The target was ferredoxin from Streptomyces: MPYVITQACLDVMDKSCMEECPADCIYEGDRMLYIQPDECVECGRCEPVCPQISIFHHEDLPAEAEQSQRVNAEFFTLEIAGAEPLGSPGGARKVGRVGRDHPEVGA

The starting nanobody (VHH), numbered sequentially along its chain, was: EVQLVESGGGLVQPGRSLTLSCAASGFTVSTRLMGWYRQAPGKQRELVAAILLNKTGFKDSVKGRFTISRDNAKNSIYLQMNSLRPEDTALYYCAANSLLEIERYWGQGTQVTVSS

Predicted complex (target, then binder):
Amino acid sequence: MPYVITQACLDVMDKSCMEECPADCIYEGDRMLYIQPDECVECGRCEPVCPQISIFHHEDLPAEAEQSQRVNAEFFTLEIAGAEPLGSPGGARKVGRVGRDHPEVGA
Amino acid sequence: EVQLVESGGGLVQPGRSLTLSCAASGFTVSTRLMGWYRQAPGKQRELVAAILLNKTGFKDSVKGRFTISRDNAKNSIYLQMNSLRPEDTALYYCAANSLLEIERYWGQGTQVTVSS
């Protein structure tokens, strides 16, 4: 059960969380970052380093941010802008900037 | 109508301190993700500090020099800036976020200039 990045990250994208993630499971979209839920090891190192307070354990999500768990997961399972789903690539650094966002981000 | 009004900017020498204030109306700051951003000439606007309930966050370059606080009775937030450097020169904006929505409300900004 993963940590989750909420849409507070939108257009901030500080990326300190990416540097702290031992599983390298935080991926770069266009306007926000996304945690791959199957790759996350629940270590919690990403949460305190986010200056925008955008990251929560799934059990601690504010009620108004509950959809963010689905949005993070669907970033990897949906066909976005005609591109094949990312699935579980096994590391964000080898993928680089994905450059796309979940359809609901910014809607 | 949501309004955010910043004040407290000015011209100061390096090493000095300033306190910025942001008064909010149209919503309550106590449960909202509030933040300070800054924009230097020719640069993108960047997050400086944020506050949500009992949590605070800071950009690495200001950690240990800046603090953020909230006064619920005055419906305001503050940015205490110590040990100011020329690199802190920017237009500083107060912002209010919903946790779920992309909608971010901005003030007009208050200029901070750090120069000898």

All structures and changes in binding described here were computed, not measured.

Round 1 made Leu99Phe + Leu100Lys in the nanobody's CDR3. Leu99 had rested against target Pro62 and Glu64, and Leu100 against Glu64. The variant was predicted to bind more tightly and became the parent, the design on which further mutations were made. Phe99 kept the old contacts, reached target Thr6, Phe56 and Ala65, and hydrogen-bonded through its backbone to Gln67, while Lys100 stayed against Glu64. Elsewhere, binder Asn97 gained a hydrogen bond to target Gln52, which binder Leu33 stopped touching. The ring probably covered more surface and the lysine may have suited its acidic neighbour, but neither mutation was tested alone.

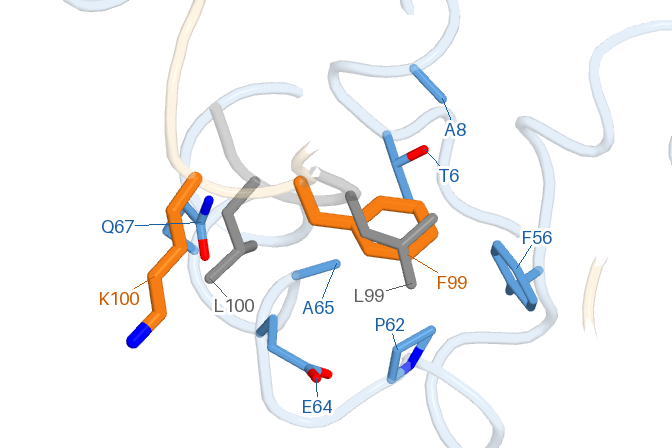
Leu99Phe + Leu100Lys, with old side chains in gray, new ones in orange, and target residues including Phe56, Pro62 and Glu64 in blue. These views use one predicted model apiece and draw its polar contacts as dashes; a bond that most other predictions lack is treated as absent in the text.

Round 2 tried Leu33Gln in CDR1, where the leucine lay against target Ile53. Predicted affinity decreased, and the parent was kept. Gln33 touched target Gln52 and hydrogen-bonded to its backbone, but left Ile53, and binder Asn97 lost its bond to Gln52. The new polar contact apparently did not repay these losses.

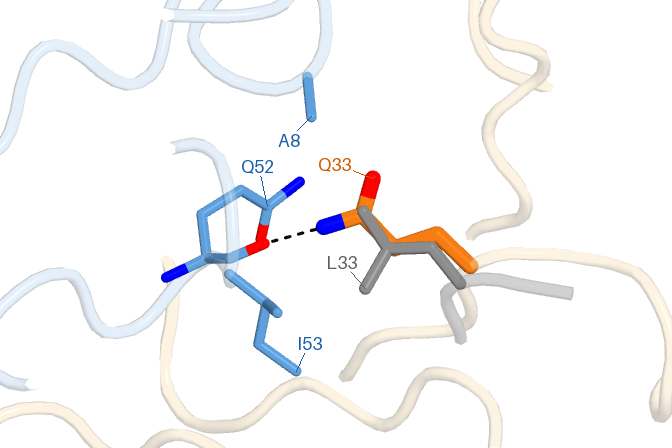
Leu33Gln beside target Ala8, Gln52 and Ile53.

In round 3, Lys55Arg replaced a CDR2 lysine that formed a salt bridge with target Glu47 and leaned on Ile53. Predicted affinity was essentially unchanged, so lysine stayed. Arginine preserved both interactions, and binder Lys59 gained a salt bridge to target Asp14. Either long, positive side chain seemed to serve.

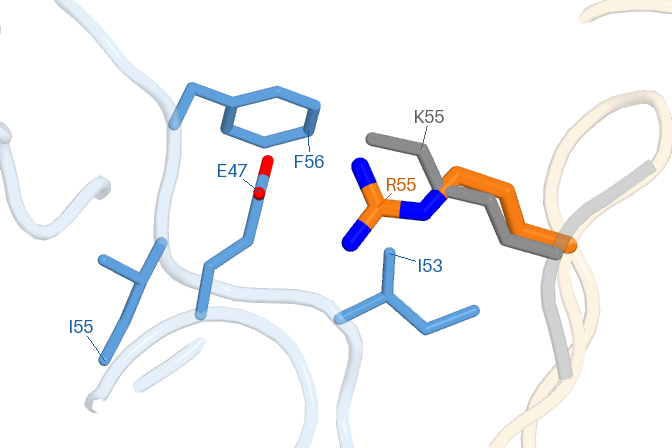
Lys55Arg with target Glu47, Ile53 and Phe56.

Round 4 introduced Ala50Trp in CDR2, whose alanine sat against target Gln52 and Ile53. The mutation was predicted to destabilize the complex severely and was dropped. No reliable binding arrangement emerged, plausibly because a space suited to a methyl group could not hold an indole ring.

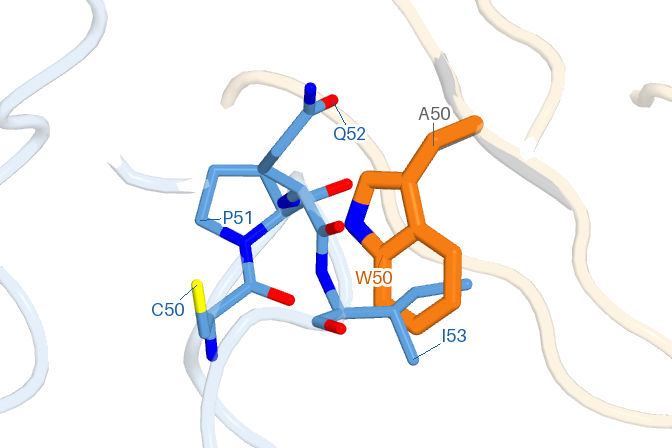
Ala50Trp laid onto the parent's pose, near target Pro51, Gln52 and Ile53.

Round 5 made Leu33Glu, again replacing the leucine that touched target Ile53. This variant was predicted to bind more weakly and was set aside. Glu33 hydrogen-bonded to target Gln52, but the Ile53 contact and binder Asn97's bond to Gln52 disappeared. As with glutamine, a polar group seemed a poor exchange for hydrophobic packing.

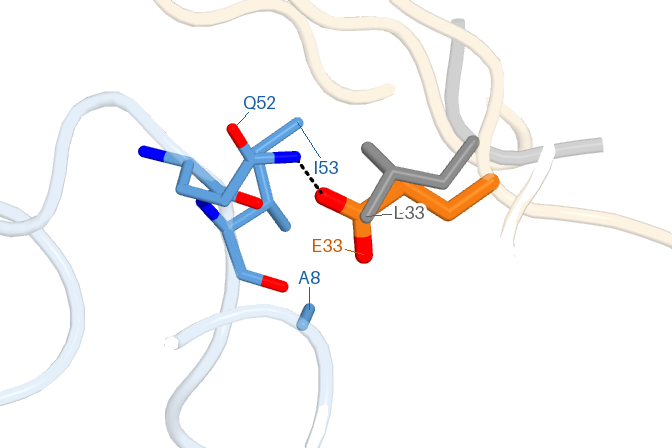
Leu33Glu with target Ala8, Gln52 and Ile53.

Round 6 combined Ala50His + Gly57Ile in CDR2. Ala50 had fitted against target Gln52 and Ile53, while Gly57 only grazed Pro51 and Ile53. Predicted affinity decreased sharply, and neither mutation was kept. The variant could not be placed on the target with confidence. Crowding was a likely cause, though either enlarged side chain could have been responsible.

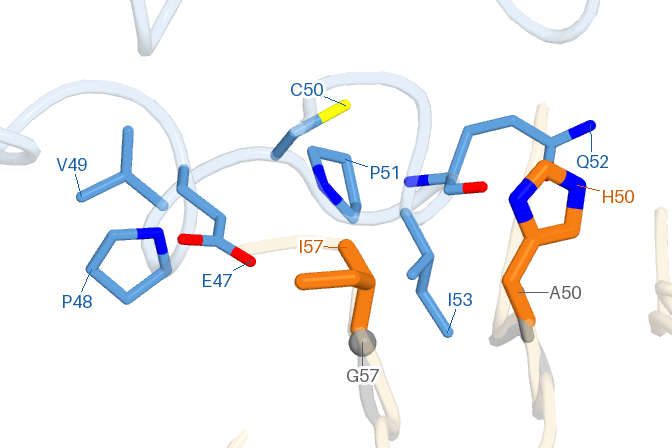
Ala50His + Gly57Ile superimposed on the parent's pose, near target Pro51, Gln52 and Ile53.

Round 7 tested Lys55Phe, at the lysine that paired with target Glu47 and lay along Ile53. The variant was predicted to bind far more weakly and was discarded. Its modelled complex was too uncertain to assign contacts. Since arginine had been tolerated, the loss of a flexible, positive partner for Glu47 was a reasonable explanation.

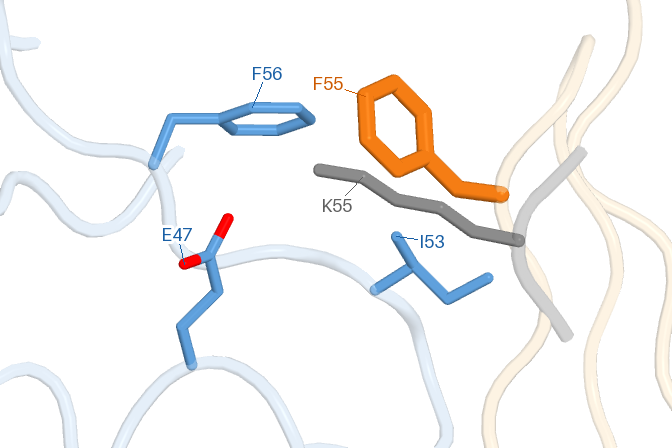
Lys55Phe near target Glu47, Ile53 and Phe56.

Round 8 made Phe58Leu + Ile102Val. Phe58, in CDR2, had only brushed target Pro51, whereas Ile102, in CDR3, had contacted target Gln7, Leu10, Val105 and Gly106. The pair was predicted to stabilize the complex, and both mutations joined the parent. Leu58 remained marginal and Val102 made no persistent contact, but binder Lys59 gained a salt bridge to target Asp14 and a contact with Pro51. The benefit may have been indirect; the mutated residues' own contacts did not explain it.

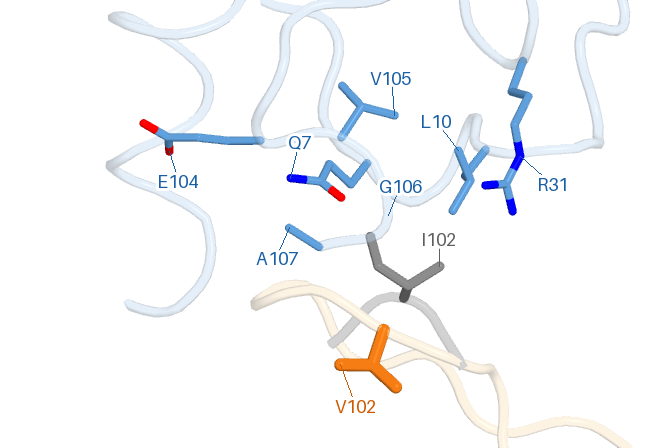
Ile102Val with target Gln7, Leu10, Val105 and Gly106.

Round 9 paired Ala50Met + Ile51Tyr in CDR2, where Ala50 adjoined target Gln52 and Ile53, and Ile51 scarcely reached Ile53. A large decrease in affinity was predicted, so the parent stood. No dependable pose was found. The result again suggested too little room at position 50, although the tyrosine's share could not be separated.

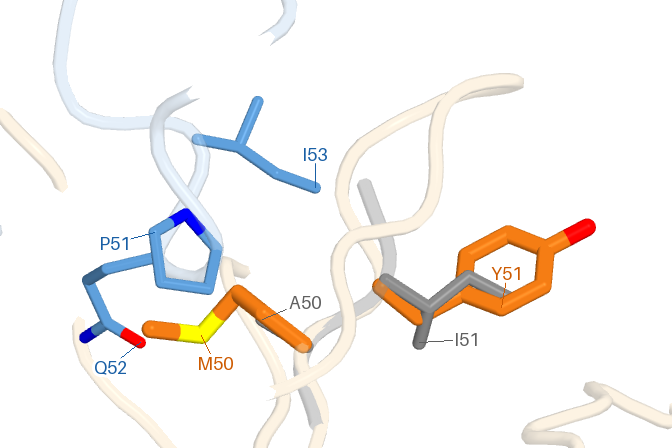
Ala50Met + Ile51Tyr laid onto the parent's pose, beside target Pro51, Gln52 and Ile53.

In round 10, Arg104Gln changed a CDR3 arginine that hydrogen-bonded to the backbone of target Ala8 and Leu10. The mutation was predicted to destabilize the complex and was not retained. Gln104 had no lasting hold on the target. Binder Tyr37 also lost contact with target Val12, and binder Lys59 with target Pro51. Glutamine probably lacked the reach or charge to engage those backbone carbonyls.

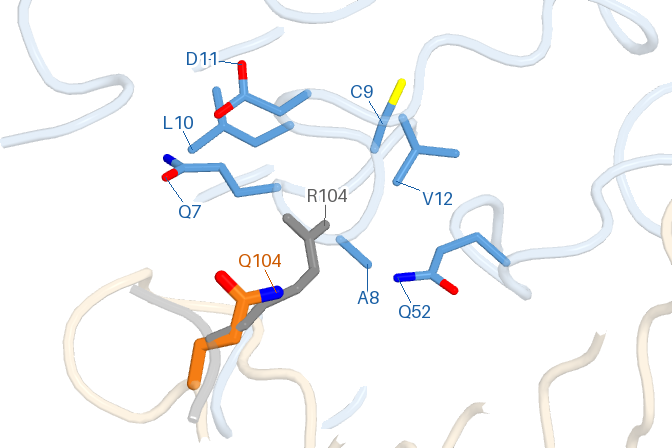
Arg104Gln near target Ala8, Leu10 and Val12.

Round 11 introduced Asn97Phe in CDR3, replacing the asparagine that hydrogen-bonded to target Gln52. Predicted affinity increased, making this variant the parent. Phe97 settled against target Gln7 and Ala8, and binder Val102 now touched Gln7, while binder Lys59 lost its contact with target Pro51. Covering this helical patch with a ring was apparently worth more than the hydrogen bond.

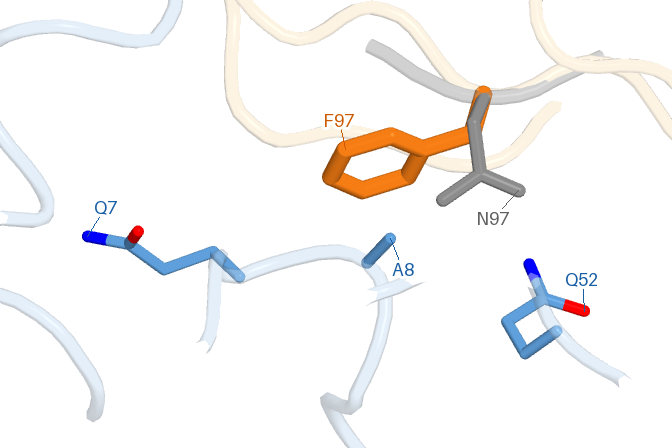
Asn97Phe with target Gln7, Ala8 and Gln52.

Round 12 tried Arg104Lys at the arginine bonded to the backbone of target Ala8 and Leu10. The variant was predicted to bind about as tightly as the parent, which was retained. Lys104 kept the hydrogen bond to Leu10 but not to Ala8. Set beside the glutamine result, this suggested that a long, positive side chain reaching Leu10 was sufficient.

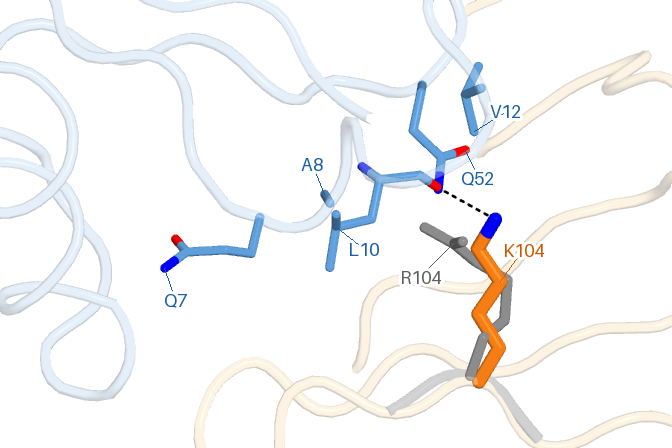
Arg104Lys beside target Ala8, Leu10 and Val12.

Round 13 made Gly57Arg, at the CDR2 glycine that lightly touched target Pro51 and Ile53. Predicted affinity decreased greatly, and glycine stayed. Yet Arg57 formed a salt bridge with target Glu47, hydrogen-bonded to the Pro48 backbone and lay against Pro48, Pro51 and Ile53, while binder Phe99 regained a contact with target Phe56. These gains did not explain the outcome. The position may need glycine's small size or backbone freedom, which would also fit the variant carrying Gly57Ile.

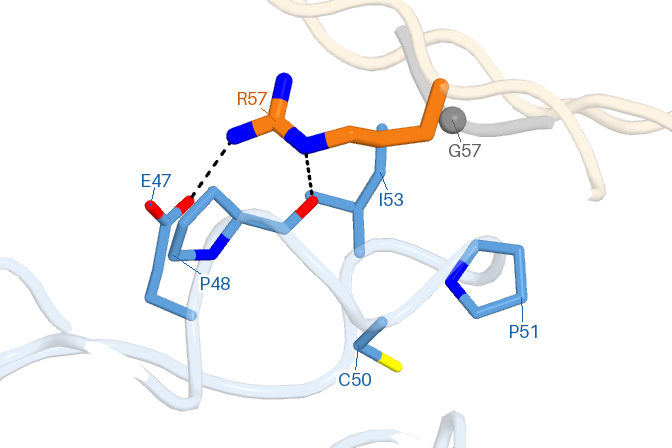
Gly57Arg with target Glu47, Pro48, Pro51 and Ile53.

In round 14, Leu33Asn replaced the CDR1 leucine resting on target Ile53. It was predicted to destabilize the complex strongly and was rejected. The nanobody had no trustworthy placement from which to read contacts. Being both shorter and more polar, asparagine presumably could not reproduce leucine's packing.

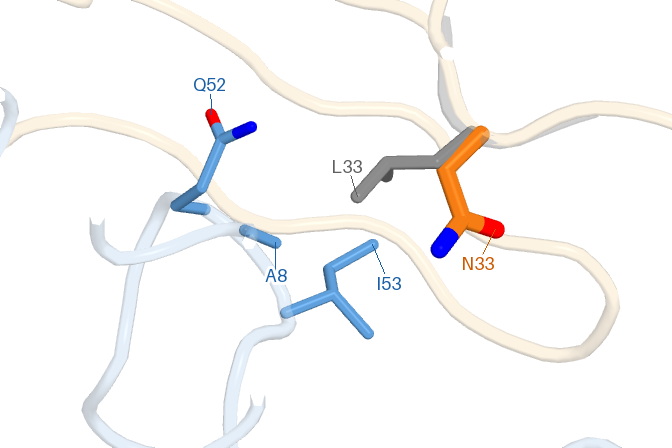
Leu33Asn superimposed on the parent's pose, near target Ala8, Gln52 and Ile53.

Round 15 combined Leu33Gln + Thr56Ile. Leu33 had packed against target Ile53, which Thr56 in CDR2 only skimmed. The variant was predicted to bind more weakly and was not carried forward. Gln33 again traded Ile53 for a hydrogen bond to the target's Gln52 backbone, Ile56 stayed peripheral, and binder Phe99 picked up target Ala8. The result resembled that of Leu33Gln alone, suggesting that the added isoleucine did not compensate.

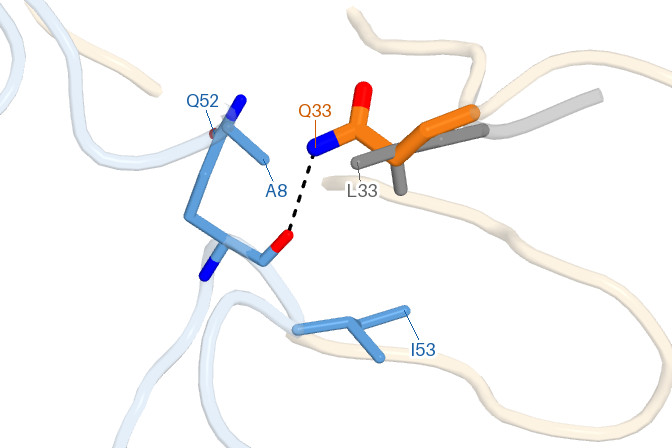
Leu33Gln near target Ala8, Gln52 and Ile53.

Round 16 tested Leu33Val, putting another hydrophobic residue where leucine met target Ile53. Predicted affinity decreased, and leucine was kept. Val33 made only glancing contact with target Ala8 and Gln52 and no longer reached Ile53, so length appeared to matter as well as hydrophobicity.

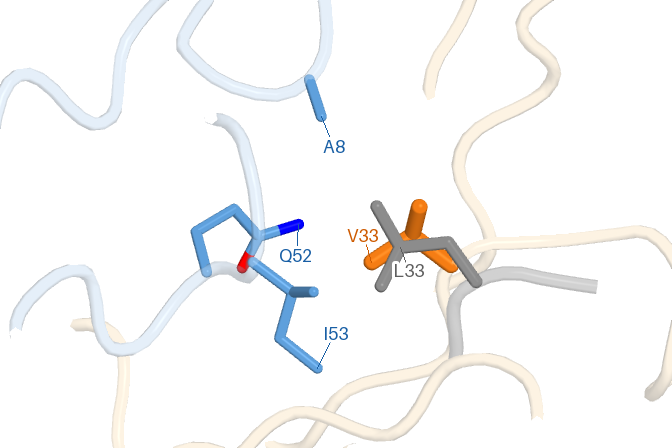
Leu33Val beside target Ala8, Gln52 and Ile53.

The best design in the series was the round 11 variant, carrying Phe58Leu + Asn97Phe + Leu99Phe + Leu100Lys + Ile102Val. It was predicted to bind far more tightly than the starting nanobody, and its interface was modelled with confidence.

Its sequence was: EVQLVESGGGLVQPGRSLTLSCAASGFTVSTRLMGWYRQAPGKQRELVAAILLNKTGLKDSVKGRFTISRDNAKNSIYLQMNSLRPEDTALYYCAAFSFKEVERYWGQGTQVTVSS

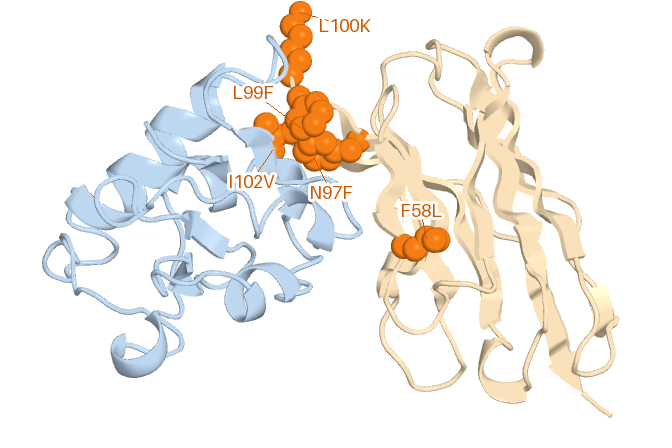
The whole final complex, with the target in pale blue, the nanobody in pale orange and side chains that differ from the start as orange spheres.

Overall, the predictions favored a close hydrophobic fit around target Ile53, supplied by binder Leu33, Ala50 and Leu52. Position 33 preferred leucine to every polar or shorter replacement tried, and every variant that enlarged Ala50 or Gly57 was predicted to bind much more weakly. Framework Tyr37 and Leu47 contacted target Val12 and Gln52 but, like Leu52, were never varied.

Long, positive side chains were favored at binder position 55, facing target Glu47, and at 104, facing the backbone around target Leu10, with lysine and arginine about equal at both. Binder Lys59 added a salt bridge to target Asp14. In CDR3, the predictions favored aromatic coverage, with Phe97 over target Gln7 and Ala8, and Phe99 over Thr6, Pro62, Glu64 and Ala65. Of the retained mutations, only Asn97Phe was tested alone, so Phe99 with Lys100, and Leu58 with Val102, were supported only as pairs. The changes to avoid were bulk at 50 or 57, a polar or shorter residue at 33, and loss of positive charge at 55 or 104.